# What Does This Surface Ask of a Binder? Substitutions Against a DUF6974 Domain

How does a small helical protein hold a surface that is neither plainly greasy nor plainly charged? The target is a bacterial DUF6974 domain-containing protein. Its site mixes nonpolar side chains with lysines, glutamates and asparagines, so a binder has to cover the nonpolar parts without stranding the polar ones. No one has measured binding here: structures and outcomes alike are computed.

Target sequence: MLINITIQTFISQNELELSVSRWDQVKHEHMPKLHNLGLERYTTSRIWNQKEKHQLAHIFEYKDQNSMEACLPIWGSIEKLWREKITNKTQSFRGVQIDCLDAADTDG

Starting binder sequence: SEFTEEQEEYLDIYESVIDEYVENGLGDKLLAIFRNFLRRQFSGVSEEERERLFEDFRRALEAAQ

On the target, Lys33, Asn36 and Leu37 form one patch, Ala70, Pro73, Ile74 and Ser77 another, and Glu69 and Lys80 add charge nearby. The 65-residue minibinder meets them with its first two helices. In each round, substitutions are made on the baseline, the best design so far by prediction.

## E6K and Q41N

Two binder residues reach the same target side chain. Glu6, on helix 1, hydrogen-bonds to Asn36; Gln41, on helix 2, does too, and also rests against Leu37. What happens if Glu6 becomes lysine and Gln41 becomes the shorter asparagine?

Prediction: the pair is predicted to bind far worse, and the baseline stays as it is. The model finds no placement it trusts, so there are no new contacts to read. Lys6 would bring positive charge towards a patch that already holds Lys33, which may hurt, but the two substitutions cannot be separated.

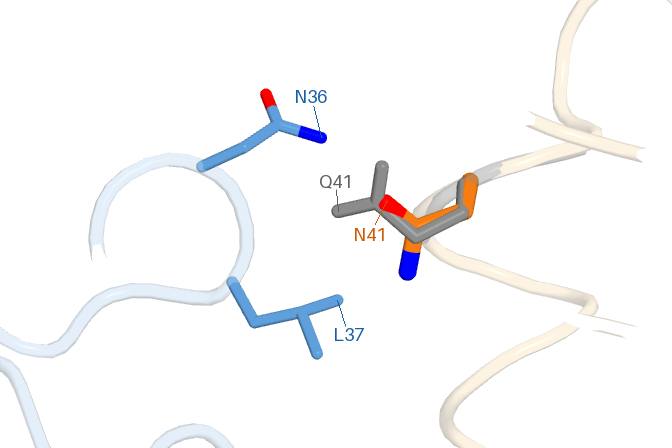
Q41N laid onto the earlier design's pose: old side chain gray, new one orange, target residues Asn36 and Leu37 blue. Here and below, any dashes link polar atoms that lie close in one sampled model; the text follows the consensus of the predictions, so the two can differ.

## Y14L and F37D

Tyr14, in helix 1, hydrogen-bonds to the backbone of target Ala70 and sits against Pro73. Phe37, in helix 2, covers target Leu37. Can leucine replace the first while aspartate replaces the second?

Prediction: a large predicted loss, so neither change is kept. Again the pose is too uncertain to interpret. Aspartate is a doubtful partner for a leucine, and leucine cannot make tyrosine's side-chain hydrogen bond, but this round does not say which change matters more.

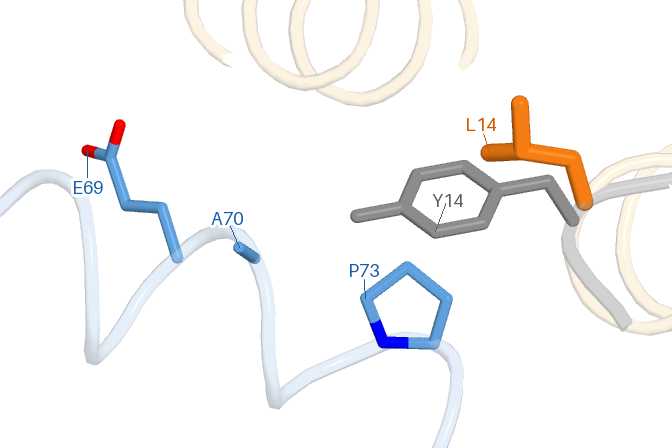
Y14L laid onto the earlier design's pose, with target residues Glu69, Ala70 and Pro73.

## Y14R

Tyr14 is back in place, with its hydrogen bond to the Ala70 backbone and its contact with Pro73. Arginine is long and can also hydrogen-bond. Is that enough?

Prediction: Y14R is predicted to bind far worse, and the baseline keeps its tyrosine. No reliable arrangement emerges for Arg14. A likely reason is that arginine brings a charge and lacks the aromatic ring that tyrosine offers to proline.

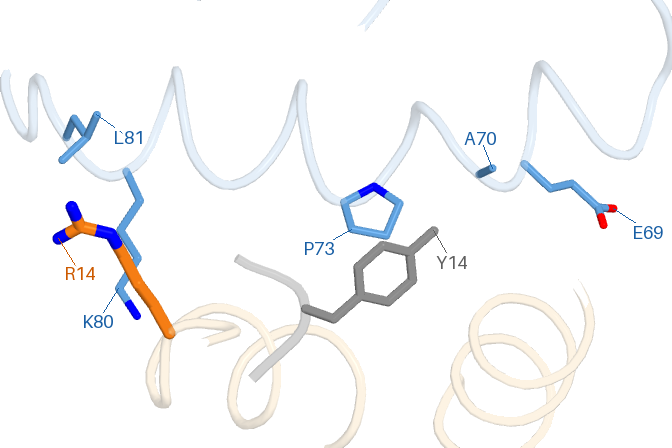
Y14R laid onto the earlier design's pose, with target residues Glu69, Ala70, Pro73, Lys80 and Leu81.

## Y21M

Further along helix 1, Tyr21 only grazes target Leu72 and Pro73. Does it matter if this edge residue becomes methionine?

Prediction: the predicted loss is large, and Tyr21 stays. Met21 makes no lasting contact with the target, and the rest of the interface rearranges. Val17 gains Gly76, Ile33 gains Pro73, and Lys29 forms a salt bridge with Glu69. In exchange, Glu6 loses its hydrogen bond to Asn36, while Tyr10 and Tyr14 lose theirs to the backbones of Lys33 and Ala70. Those losses fit the result better than Tyr21's own slight contact does, though what sets off the shift is unclear.

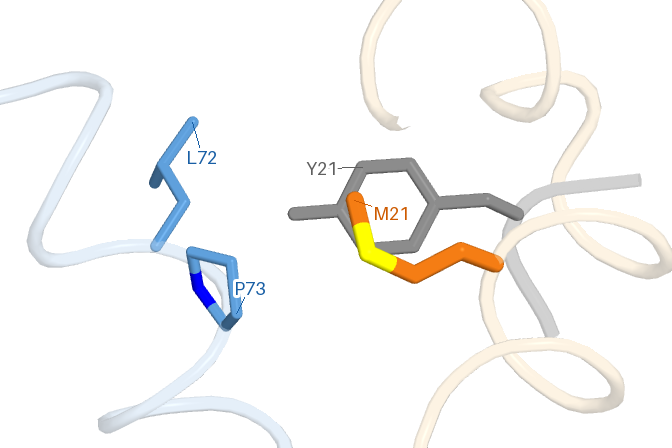
Y21M beside target residues Leu72 and Pro73.

## Y14L alone

Earlier, Y14L came together with F37D. Now Phe37 is left alone, and only Tyr14, with its Ala70 hydrogen bond and Pro73 contact, becomes leucine. Is this single change tolerable?

Prediction: no, it is predicted to bind far worse by itself, and the baseline is unchanged. The model offers no dependable pose for Leu14. Leucine is nonpolar, so a nonpolar side chain alone does not seem to suffice; the missing hydrogen bond is a plausible reason. The effect of F37D remains unknown.

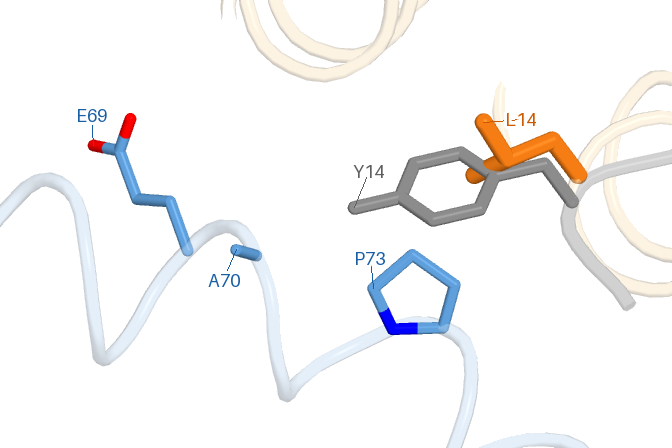
Y14L as a single change, with target residues Glu69, Ala70 and Pro73.

## E6L

Return to Glu6 and its hydrogen bond to Asn36. Leucine must give that bond up. Could it offer anything in return?

Prediction: E6L is predicted to bind better, and it joins the baseline. Leu6 now lies against Lys33. A lysine side chain has a long nonpolar stretch beneath its charge, and leucine probably covers part of it. Here that contact seems worth more than the hydrogen bond it replaces.

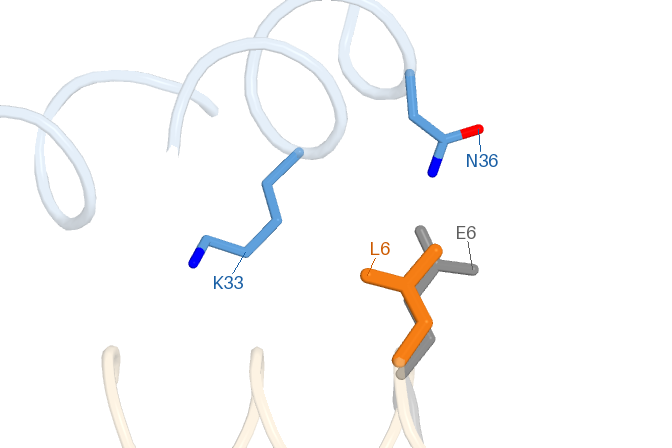
E6L with target residues Lys33 and Asn36.

## Y10V

Tyr10 is one of the busiest binder residues. It hydrogen-bonds to the backbone of Lys33 and to Asn36, and it touches Lys33, Leu37 and Ile74. How much of this can valine hold?

Prediction: too little, with a large predicted loss, so Tyr10 remains. Val10 still meets Lys33 and Leu37, but Ile74 and both hydrogen bonds are gone. Elsewhere Leu6 picks up Pro32, while Val17 lets go of Pro73. Valine is smaller and has no polar group in its side chain, which likely explains much of the drop.

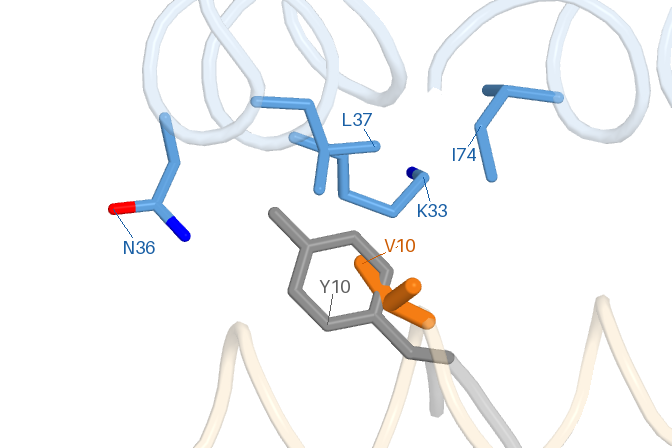
Y10V with target residues Lys33, Asn36, Leu37 and Ile74.

## F3L

Phe3 sits in the loop before helix 1 and has no steady contact with the target. Can trading it for leucine change anything?

Prediction: it is predicted to bind better, and F3L is carried forward. Leu3 does not touch the target either. The differences lie elsewhere: Glu20 now contacts Lys80 and forms a salt bridge with it, while Gln41 loses its hydrogen bond to Asn36. The opposite charges of Glu20 and Lys80 suit each other, but these contacts do not show why a change at position 3 helps.

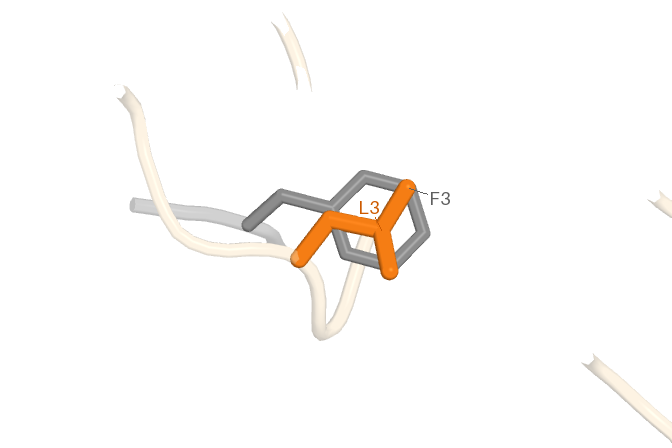
F3L, with no target residue close enough to be drawn.

## V17D

Val17, in helix 1, nestles against target Pro73, Gly76 and Ser77. Aspartate is similar in size but charged. Will this spot accept it?

Prediction: V17D is predicted to bind far worse, and valine stays in the baseline. Asp17 has no trustworthy pose. The probable cost is a negative charge placed where the old side chain made nonpolar contact.

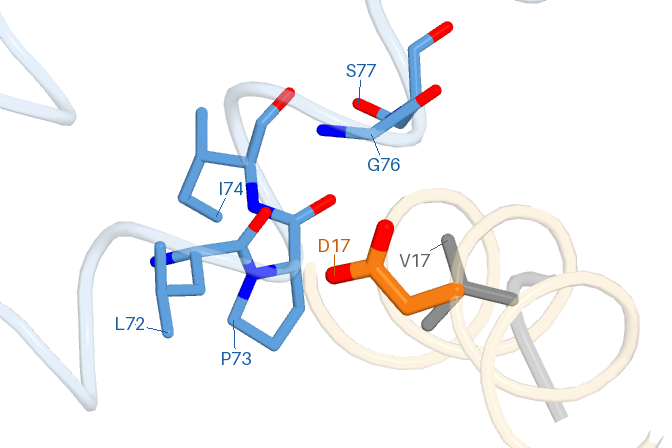
V17D laid onto the earlier design's pose, with target residues Leu72, Pro73, Ile74, Gly76 and Ser77.

## L26K and Q41H

Leu26, at the start of helix 2, has no steady contact with the target. Gln41, now without its hydrogen bond, still rests on Leu37. What if they become lysine and histidine?

Prediction: there is a predicted gain, and both substitutions enter the baseline. Lys26 stays clear of the target, His41 keeps the Leu37 contact, and the Glu20 salt bridge with Lys80 disappears. Histidine's ring may suit Leu37, but the two changes came together, so neither can claim the gain.

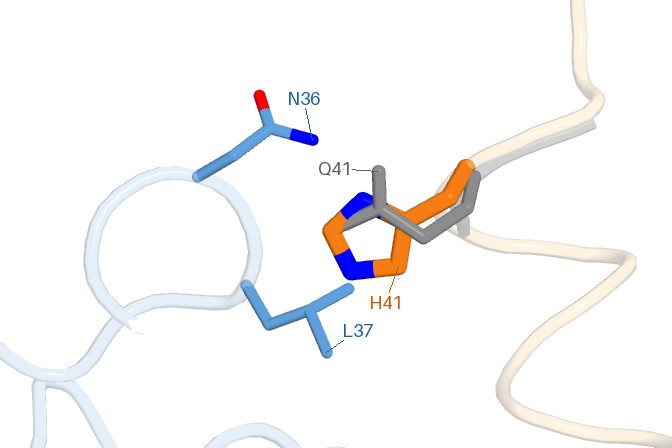
Q41H with target residues Asn36 and Leu37.

## R39K

Arg39, in helix 2, lies at the margin and only brushes Asn66. Lysine keeps the positive charge. Does the swap register?

Prediction: hardly, as it is predicted to bind about as well, and the baseline keeps arginine. Lys39 has no steady contact, and the Glu20–Lys80 salt bridge returns. With so little contact to lose and the charge unchanged, a flat result is unsurprising.

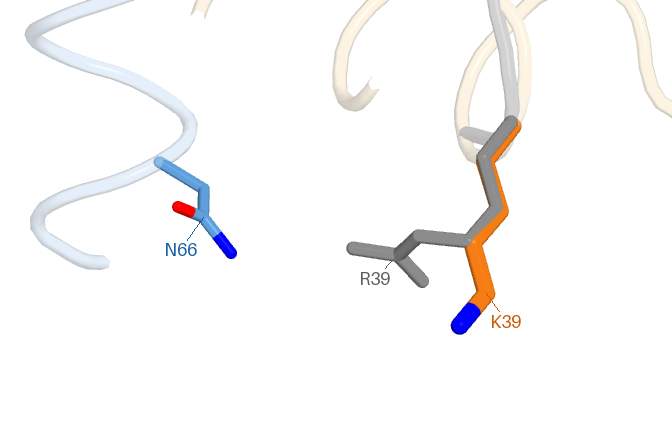
R39K with target residue Asn66.

## V17T

Aspartate brought a charge to position 17. Threonine is close to valine in size and only mildly polar. Can it stand in against Pro73, Gly76 and Ser77?

Prediction: not fully. V17T is predicted to bind worse, a plainer and smaller loss than aspartate's, so valine is retained. Thr17 keeps Pro73 but not Gly76 or Ser77. Even modest polarity appears to cost something here, and full charge more.

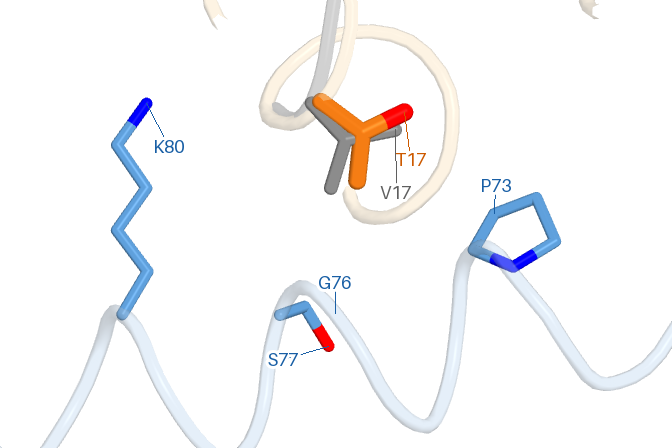
V17T with target residues Pro73, Gly76, Ser77 and Lys80.

## E9I

Glu9 contacts Lys33 and forms a salt bridge with it. Since leucine at position 6 also rests on Lys33, might isoleucine at position 9 do the same?

Prediction: the answer is a large predicted loss, and Glu9 stays. Ile9 scarcely meets Lys33, and Leu6 loses its contact as well. Isoleucine cannot pair with lysine's positive charge, which is the likely reason.

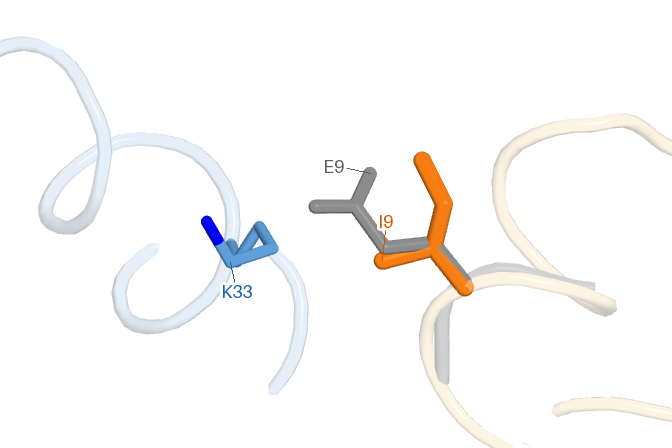
E9I with target residue Lys33.

## Y14V

Position 14 returns with a smaller nonpolar option. Tyr14 still bonds to the Ala70 backbone and touches Pro73. Will valine do?

Prediction: Y14V is predicted to bind far worse, and the tyrosine is kept. Val14 does hold Pro73, and Ile13 joins it there. But Tyr10 shifts to Ala70, taking up a hydrogen bond to its backbone and abandoning its contact with Lys33 and its hydrogen bonds to that residue's backbone and to Asn36. Valine cannot make Tyr14's hydrogen bond, and Tyr10 seems to fill in at the expense of its own site.

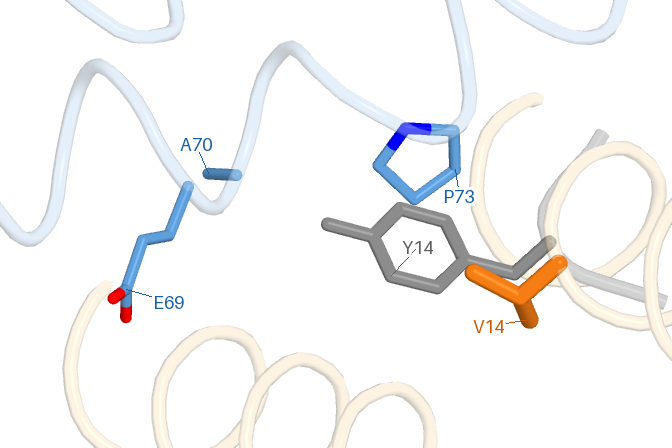
Y14V with target residues Glu69, Ala70 and Pro73.

## D19P

Asp19 lies in helix 1 without steady target contact. Proline often disturbs helices. Does it do so here?

Prediction: little changes. D19P is predicted to bind about equally well, and the baseline stays put. Pro19 makes no target contact, though Glu20 regains its salt bridge with Lys80. That bridge also returned with R39K, again without a predicted gain, so it does not look decisive.

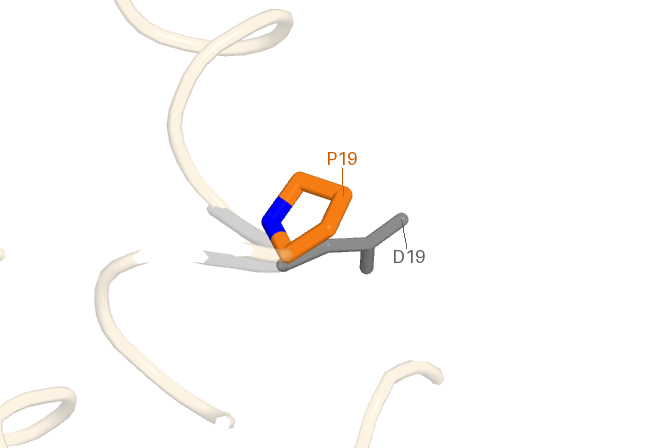
D19P, with no target residue close enough to be drawn.

## I13Y

Ile13 sits between Lys33 and Ile74. Tyrosine serves well on either side, at positions 10 and 14. Would a third one fit?

Prediction: I13Y is predicted to bind far worse, and isoleucine remains. No credible pose shows where Tyr13 would go. Tyrosine is much bulkier, so lack of room is a reasonable guess.

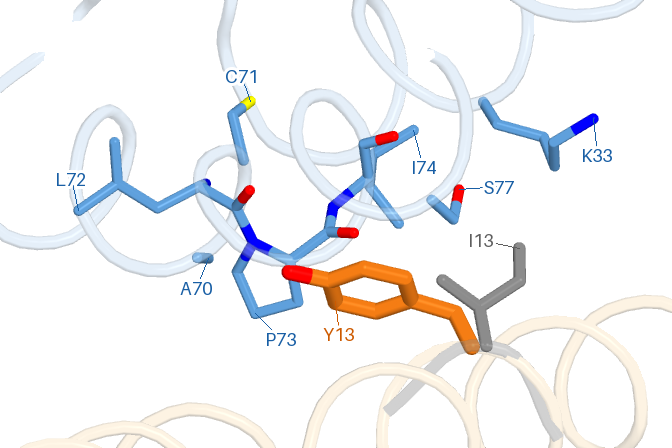
I13Y laid onto the earlier design's pose, with target residues Lys33, Ala70, Cys71, Leu72, Pro73, Ile74 and Ser77.

## The design that remains

The overall best is the baseline after L26K and Q41H. It carries F3L, E6L, L26K and Q41H, and is predicted to bind far better than the starting design.

Final binder sequence: SELTELQEEYLDIYESVIDEYVENGKGDKLLAIFRNFLRRHFSGVSEEERERLFEDFRRALEAAQ

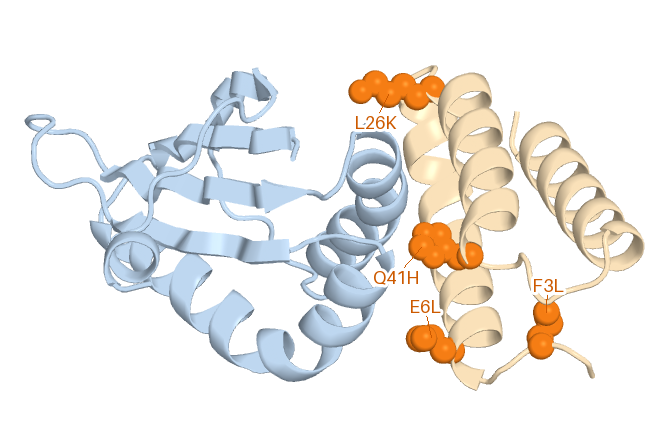
The whole final complex, target pale blue and binder pale orange, with the side chains that differ from the start as orange spheres.

## What this target wants from a binder

Which positions carry the interface? The predictions favor keeping tyrosine at 14: leucine, arginine and valine all fall far short, which points to a need for both its ring and its hydrogen bond to Ala70. Tyr10 looks similarly valuable for Lys33, Asn36, Leu37 and Ile74, although only valine was tried there.

Around Lys33, two kinds of side chain work side by side: a nonpolar one at position 6 and an acidic one at position 9. Lysine at 6 is best avoided, with some doubt, since it was tried only alongside Q41N.

Against Pro73, Gly76 and Ser77, position 17 favors a small nonpolar side chain, and polarity or charge there is a risk. Position 13 favors isoleucine over tyrosine. Phe37 and His41 both cover target Leu37, but their substitutions were never tested alone, so advice there is tentative.

Finally, distance from the target is no guide by itself. F3L brings a predicted gain without touching the surface, D19P changes almost nothing, and Y21M, at a barely touching position, brings a large predicted loss. The predictions favor protecting the central contacts first, then testing outlying positions one at a time.